# Fitting a nanobody to an aromatic patch on ybiA

How should a nanobody cover a surface that mixes bulky tryptophans with charged side chains? The rings offer hydrophobic contact, while polar groups need partners if they are buried. That was the problem posed by this site on swarming motility protein ybiA from Trifolium, whose sequence here may be a single domain.

Target sequence: MDELSPANPSEMVIPKFDGEIDAYWWVLCTEKYFKHWRTPDTYKMIVAGFAMKGPALTWWLHWYPRHQWVNWDAFAAIFLWKFKPEW

Starting nanobody: QVQLQESGGGLVQAGGSLRLSCAASGNISSRHMMGWYRQAPGKEREFVAGIVRSVYTFYADSVKGRFTISRDNAKNTVYLQMNSLKPEDTAVYYCAVLVDPDRSVYSDPDYWGQGTQVTVSS

Backbone model:
Amino acid sequence: MDELSPANPSEMVIPKFDGEIDAYWWVLCTEKYFKHWRTPDTYKMIVAGFAMKGPALTWWLHWYPRHQWVNWDAFAAIFLWKFKPEW
Amino acid sequence: QVQLQESGGGLVQAGGSLRLSCAASGNISSRHMMGWYRQAPGKEREFVAGIVRSVYTFYADSVKGRFTISRDNAKNTVYLQMNSLKPEDTAVYYCAVLVDPDRSVYSDPDYWGQGTQVTVSS
């Protein structure tokens, strides 16, 4: 009975991303969040921005203003290109 | 240092299909992004589709579901399969390479091809 107040996946906020956790895992968690809440496409990048911390936030602050029209699929591809270079 | 050559453009009826090819030569790696852009007369060049590592693909909203980008890393060649073409798809299509994920994907590729004309008539 250790999950007295569990962050069940359907109710969790998106985990923060600082460049240390697995980027592909973060994308999968975030996509699950969007599907559960039926997040409108126009809000997806706002949500992603609030999840960025530390070095990832530094990157976001330089990168995002030059990609204002980016959709989630394009962001996810570029994000994985930046933060999961071996894959 | 990278040279890009597009091919496969032409005239097609609305609802038809075309396949564009872009052969890259020079100092290019499978880790670089390759992409397609287009410019209609009197308009700014716009992003169409991109691919990284032959697996990460992404599209402009206006072409999603109709266009498919793919890449043959052994040939350093990227393809754009264009289905369900509409008159508003009429443009010069450019292949491009981006080597740095920190640059603007949409306005700042490092290398550009010469372009190939696609004309969609109704």
């Amino acid at each position: 009975m250790d999950e007295l107040s569990p962050a069940n996946p359907s109710e969790m906020v998106i985990p923060k991303f600082d460049g240390e956790i697995d980027a592909y895992w973060w994308v999968l968690c975030t996509e699950k969040y969007f599907k559960h809440w039926r997040t409108p496409d126009t809000y997806k990048m706002i949500v992603a921005g609030f999840a960025m911390k530390g070095p990832a936030l530094t990157w976001w602050l330089h990168w995002y203003p030059r990609h204002q029209w980016v959709n989630w699929d394009a962001f996810a591809a570029i994000f994985l290109w930046k933060f999961k270079p071996e894959w | 240092q990278v040279q890009l050559q597009e091919s496969g453009g032409g005239l097609v009826q609305a609802g038809g299909s075309l396949r564009l090819s872009c052969a890259a030569s020079g100092n290019i790696s499978s880790r670089h992004m390759m992409g397609w852009y287009r410019q209609a007369p009197g308009k700014e060049r716009e992003f169409v589709a991109g691919i990284v590592r032959s697996v990460y693909t992404f599209y402009a909203d206006s072409v999603k579901g109709r266009f498919t980008i793919s890449r043959d890393n052994a040939k350093n060649t990227v393809y754009l399969q264009m289905n369900s073409l509409k008159p508003e798809d009429t443009a010069v299509y450019y292949c491009a390479v981006l080597v740095d994920p920190d640059r603007s994907v949409y306005s700042d590729p490092d290398y550009w091809g010469q372009g190939t004309q696609v004309t969609v008539s109704s």

All structures and binding outcomes were computed, not measured. Numbering runs sequentially along each chain, without an antibody scheme. Each trial mutated the incumbent, meaning the best design so far, and was compared with it.

## Val99Lys

The binder's Val99, in CDR3, only grazed target Trp81. The thing to know about Val99Lys is that it strengthened the predicted interaction, so it entered the incumbent. Lysine was just as peripheral, and binder Tyr106 lost contact with target Trp69. The contacts did not explain the gain.

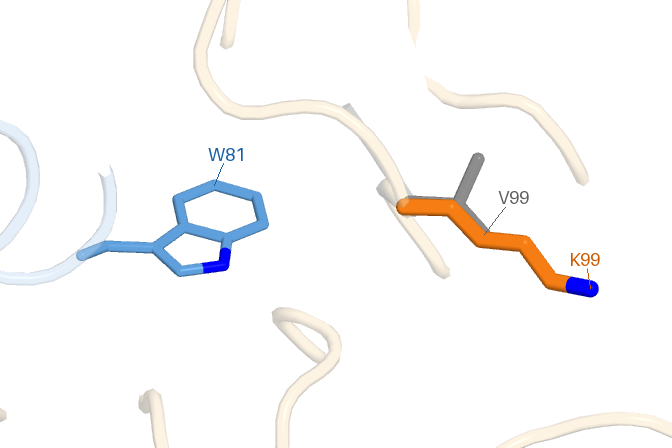
Val99Lys near target Trp81, with the old side chain gray, the new one orange and target residues blue. These views use one predicted model apiece and draw its polar contacts as dashes; a bond that most other predictions lack is treated as absent in the text.

## Pro101His and Ser104Ile

In CDR3, Pro101 rested against target Trp81 and Lys82 and made a backbone hydrogen bond to Trp63, while Ser104 touched target Arg66. The pair probably made a worse binder and was dropped. His101 lacked the Trp63 bond, Ile104 still touched Arg66, and binder Asp102 lost its salt bridge to target Lys82. Proline's rigidity may have organized the loop, though neither mutation was tested alone.

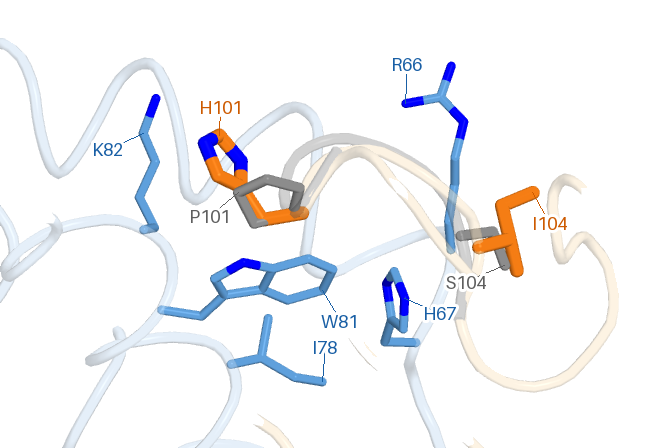
Pro101His and Ser104Ile with target Arg66, His67, Ile78, Trp81 and Lys82.

## Val52Leu

Val52, in CDR2, sat against target Trp81. Set against the incumbent, the Val52Leu variant was a weaker binder in the prediction and was discarded. Leucine kept Trp81 and also reached target Ala77, so added contact was not enough. Its shape may have fitted less comfortably.

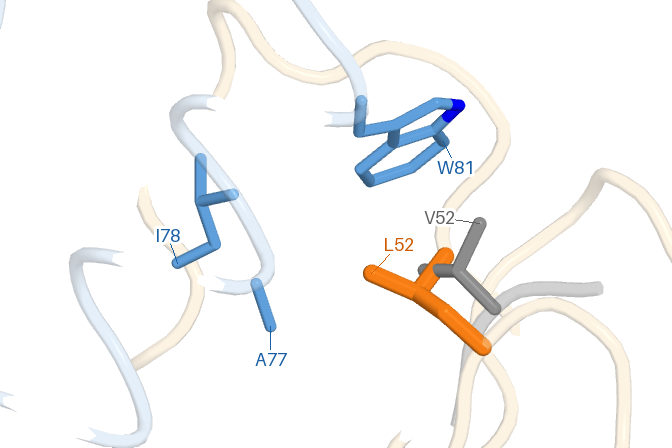
Val52Leu with target Ala77, Ile78 and Trp81.

## Leu98Arg and Lys99Thr

CDR3's Leu98 leaned on target Trp81, which Lys99 only brushed. Predicted binding worsened sharply, and the incumbent stayed. No reliable complex emerged to inspect. Putting a charge in place of a hydrophobic contact was a plausible cost, but so was losing Lys99.

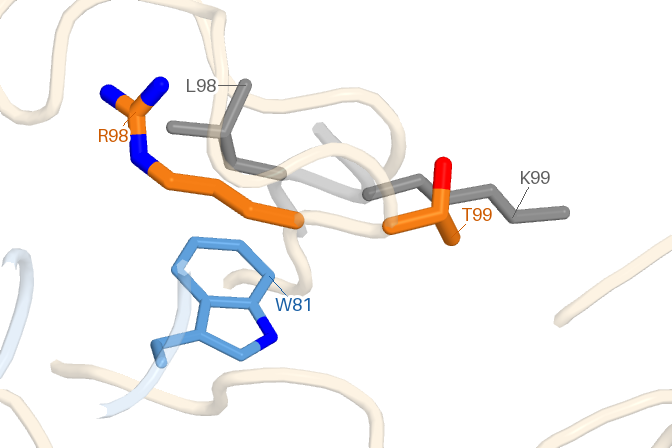
Leu98Arg and Lys99Thr beside target Trp81.

## Phe58Met and Asp102Gly

Phe58, in CDR2, covered target Ala74, Ala77 and Ile78. Asp102, in CDR3, hydrogen-bonded to target Trp59 and paired with Lys82. Bottom line: much poorer predicted binding, and neither mutation was kept. The model could not place this binder with confidence. Losing either the flat ring against the helix or the polar anchor could have been responsible.

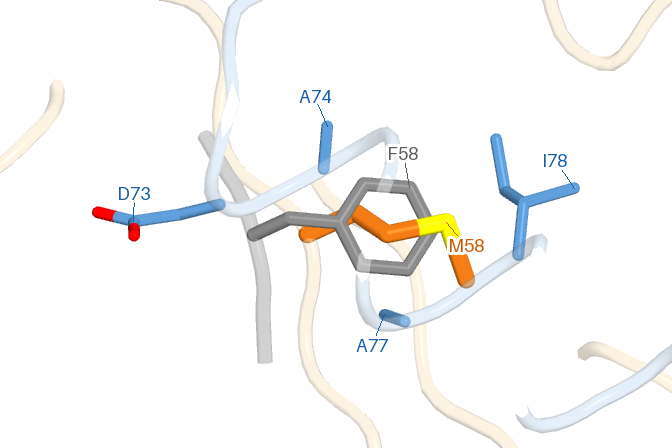
Phe58Met with target Asp73, Ala74, Ala77 and Ile78.

## Phe58Val and Lys99Val

This trial shortened Phe58, which lay over target Ala74, Ala77 and Ile78, and restored valine at position 99, at the edge of target Trp81. Given both, the binder was expected to bind far worse, so they were rejected. Its placement was uncertain. Valine may have been too short to span the helix surface, and the reversion also undid the earlier gain.

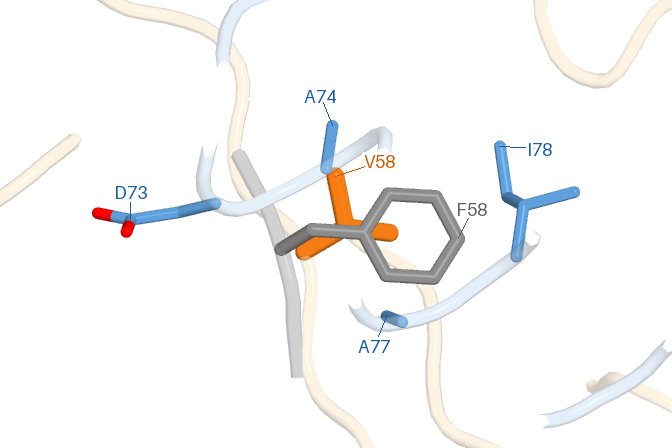
Phe58Val with target Asp73, Ala74, Ala77 and Ile78.

## Lys99Ile and Asp100Met

Both charged CDR3 residues had only marginal contact with target Trp81. The thing to know here is that the pair greatly weakened the predicted interaction and went no further. No dependable binding arrangement was found. These charges may have supported the loop's shape or solvent exposure, which hydrophobic replacements would do differently.

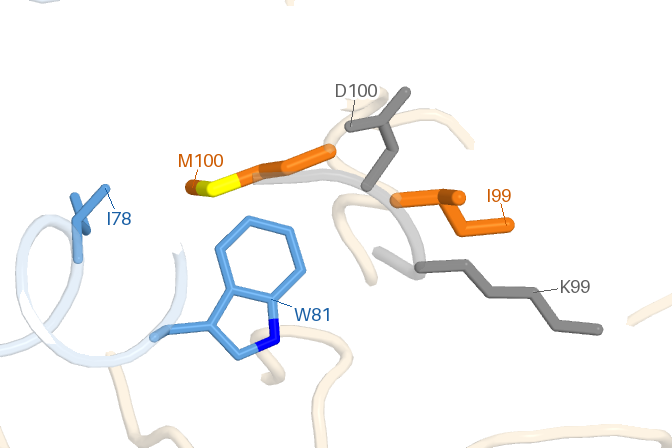
Lys99Ile and Asp100Met with target Ile78 and Trp81.

## Met33Leu

Met33, in CDR1, pressed against target Trp81. Met33Leu was probably neutral for binding, and the incumbent kept methionine. Leucine made the same contact, suggesting that either similarly sized hydrophobic side chain could serve.

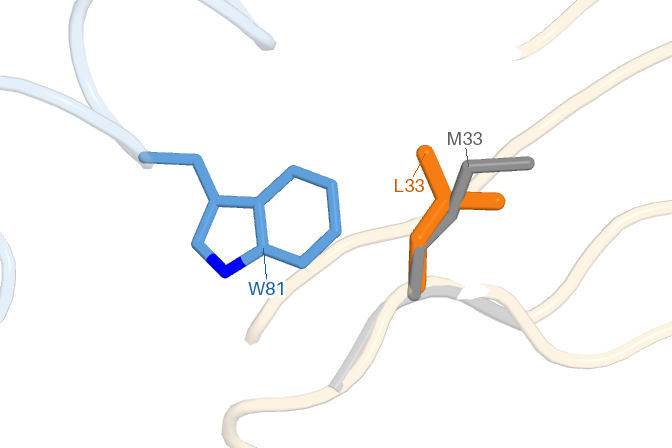
Met33Leu beside target Trp81.

## Val52Ile and Leu98Val

Val52 and Leu98 both touched target Trp81, from CDR2 and CDR3 respectively. Against the incumbent, this variant was a much weaker predicted binder and was set aside. Ile52 still met Trp81, but Val98 had no lasting target contact, and binder Val105 lost target Ile78. New contacts, including binder Arg31 with target Pro85, did not compensate. Shortening residue 98 was the likelier culprit, though it was not isolated.

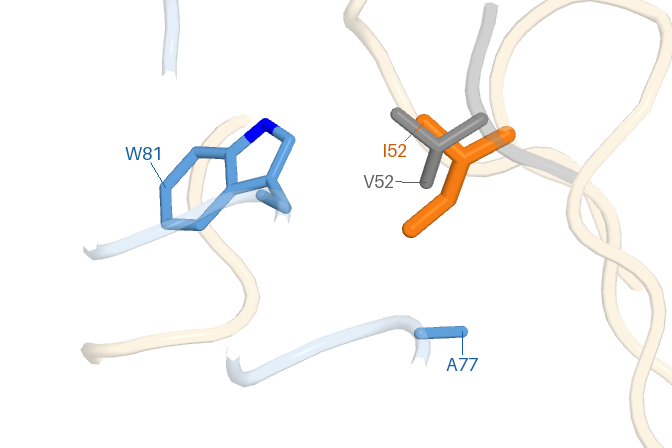
Val52Ile with target Ala77 and Trp81.

## Tyr59Gly and Asp102Trp

The backbone of CDR2's Tyr59 hydrogen-bonded to target Asn71, while Asp102 engaged target Trp59 and Lys82. Modelled binding deteriorated badly, leaving the incumbent unchanged. The complex was too uncertain to interpret. Tryptophan could not reproduce aspartate's hydrogen-bond accepting role, and glycine may have loosened the backbone at 59.

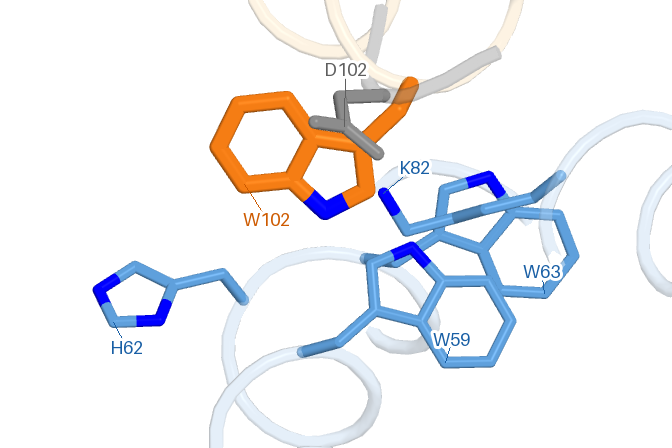
Asp102Trp with target Trp59, His62, Trp63 and Lys82.

## Val52Ile and Val105Leu

Val52 touched target Trp81. Val105, in CDR3, contacted target His67 and Ile78 and made a backbone hydrogen bond to His67. The bottom line was improved predicted binding, and both mutations joined the incumbent.

Ile52 now reached Ala77 as well as Trp81. Leu105 kept Ile78 and the backbone bond but gave up packing against His67. Elsewhere, binder Phe58 traded target Ile78 for Asp73, and binder Tyr56 left target Ala77 and Leu80. Slightly larger side chains may have fitted the helix better, with isoleucine preserving the branching near the backbone that Leu52 lacked. Neither mutation could take sole credit.

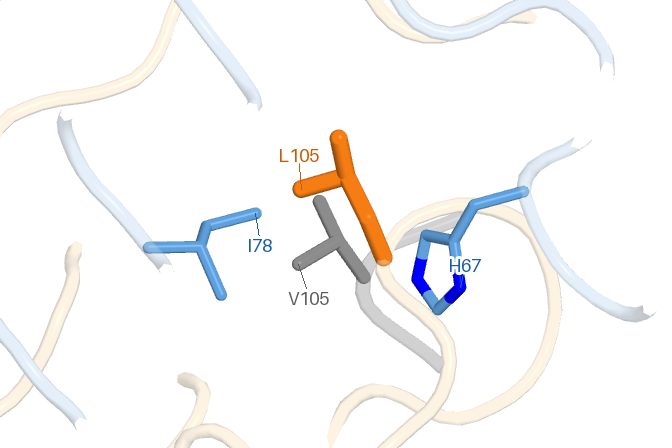
Val105Leu with target His67 and Ile78.

## Phe58Tyr and Pro101Thr

Phe58 now lay against target Asp73, Ala74 and Ala77, while Pro101 still engaged target Trp63, Trp81 and Lys82. With these mutations, the binder was expected to bind much worse, and both were dropped. No trustworthy docking resulted. The added hydroxyl at 58 may have fitted poorly, or losing proline may have relaxed CDR3.

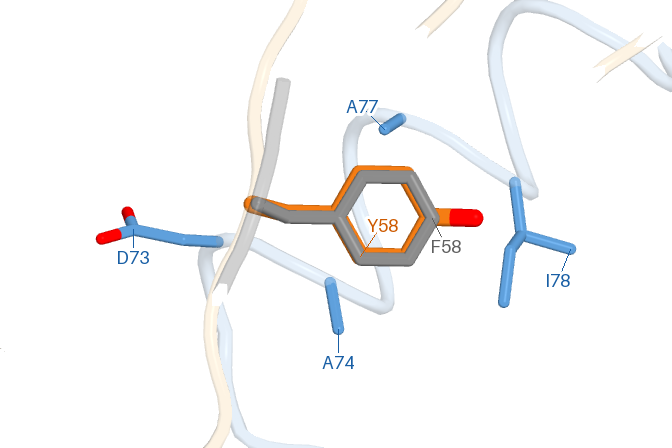
Phe58Tyr with target Asp73, Ala74, Ala77 and Ile78.

## Lys99Leu and Pro109Phe

In CDR3, Lys99 skimmed target Trp81 and Pro109 had no persistent target contact. The pair weakened the predicted interaction substantially and was rejected. Both positions stayed peripheral, while binder Arg103 and Leu105 actually gained contacts with target His67. The contacts offered no explanation, though an indirect effect on the loop was possible.

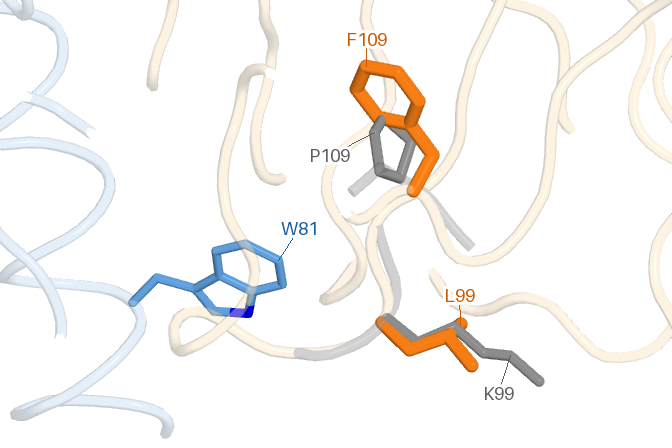
Lys99Leu and Pro109Phe with target Trp81.

## Met33Leu and Arg103Trp

Met33 rested on target Trp81, and CDR3's Arg103 lightly touched target Trp63, Arg66 and His67. This was probably a far worse binder, and it was discarded. The prediction settled on no credible complex. Since Met33Leu alone had looked neutral, suspicion fell on the bulky, uncharged tryptophan.

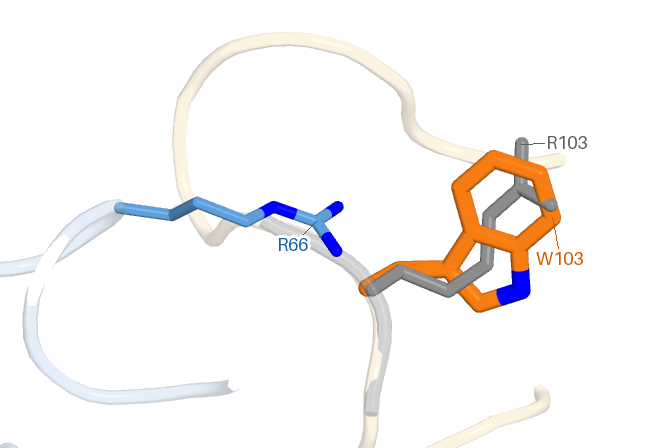
Arg103Trp beside target Arg66.

## Met33Leu and Arg103Lys

The same positions changed again: Met33 against target Trp81, and Arg103 at the fringe of target Trp63, Arg66 and His67. This variant was a stronger predicted binder than the incumbent and replaced it. Leu33 and Lys103 made the same contacts as their predecessors, leaving the gain unexplained. Lysine, slimmer but still charged, was the likelier contributor, although Met33Leu had been tested alone only in an earlier design.

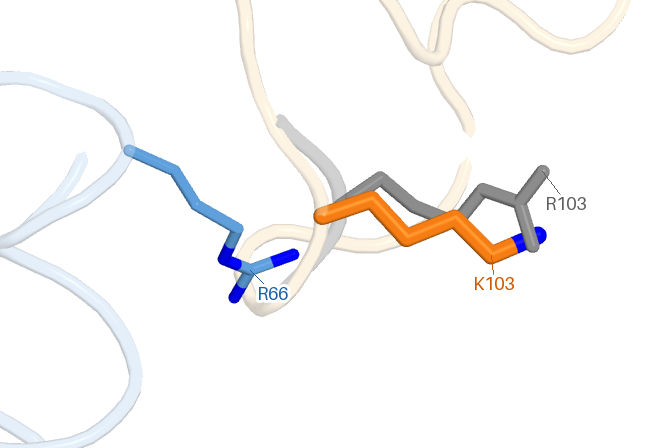
Arg103Lys beside target Arg66.

## Asp102Asn and Tyr106Leu

Asp102 hydrogen-bonded to target Trp59, bonded through its backbone to Arg66 and formed a salt bridge with Lys82. Tyr106, also in CDR3, lay against target His67. Predicted binding held about level, so the incumbent stayed.

Asn102 kept the Trp59 and Arg66 bonds and replaced the salt bridge with a hydrogen bond to Lys82. Leu106 touched target Trp69 instead of His67, as binder Phe47 and Leu105 also gained Trp69, though Leu105 lost target Ile78. Accepting hydrogen bonds may have mattered more than charge at 102, unless the two mutations offset each other.

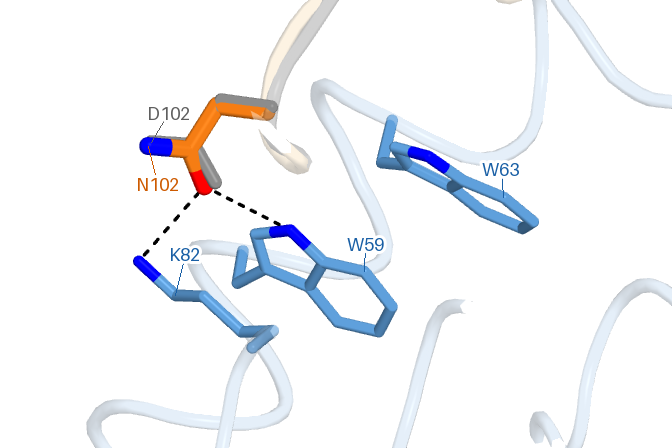
Asp102Asn with target Trp59, Trp63 and Lys82.

## The final design

The best design carried Met33Leu, Val52Ile, Val99Lys, Arg103Lys and Val105Leu. It was predicted to bind far better than the start, with a confidently modelled interface.

Final nanobody: QVQLQESGGGLVQAGGSLRLSCAASGNISSRHLMGWYRQAPGKEREFVAGIIRSVYTFYADSVKGRFTISRDNAKNTVYLQMNSLKPEDTAVYYCAVLKDPDKSLYSDPDYWGQGTQVTVSS

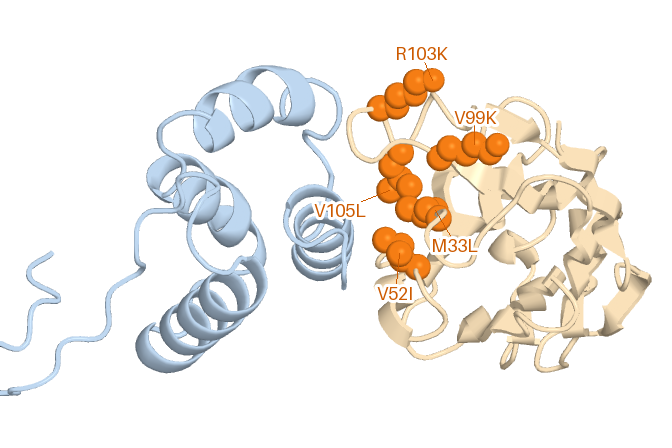
The final complex, with the target pale blue, the binder pale orange and side chains that differ from the start as orange spheres.

## What this target wanted

The predictions favored a hydrophobic collar around target Trp81, built from binder Leu33, Ile52, Leu98 and Pro101. Beside it, binder Phe58 covered the helix at target Ala74 and Ala77, and Leu105 met target Ile78. Shape appeared to matter, since leucine at 52 added contact yet fared worse.

They also favored a small hydrogen-bond acceptor at binder position 102, facing target Trp59 and Lys82, and lysines at the peripheral positions 99 and 103. Polar contacts never directly tested included binder Arg53 with the target backbone at Pro85 and Trp87, Asp61 with target Asn71, and Lys64 with target Asp73.

The changes to avoid, on these predictions, were shortening or charging Leu98, replacing Phe58 or Pro101, putting glycine or tryptophan at 102, and swapping CDR3's peripheral charges for hydrophobic residues. Those warnings came mostly from paired mutations, so the blame on any single position remained an inference.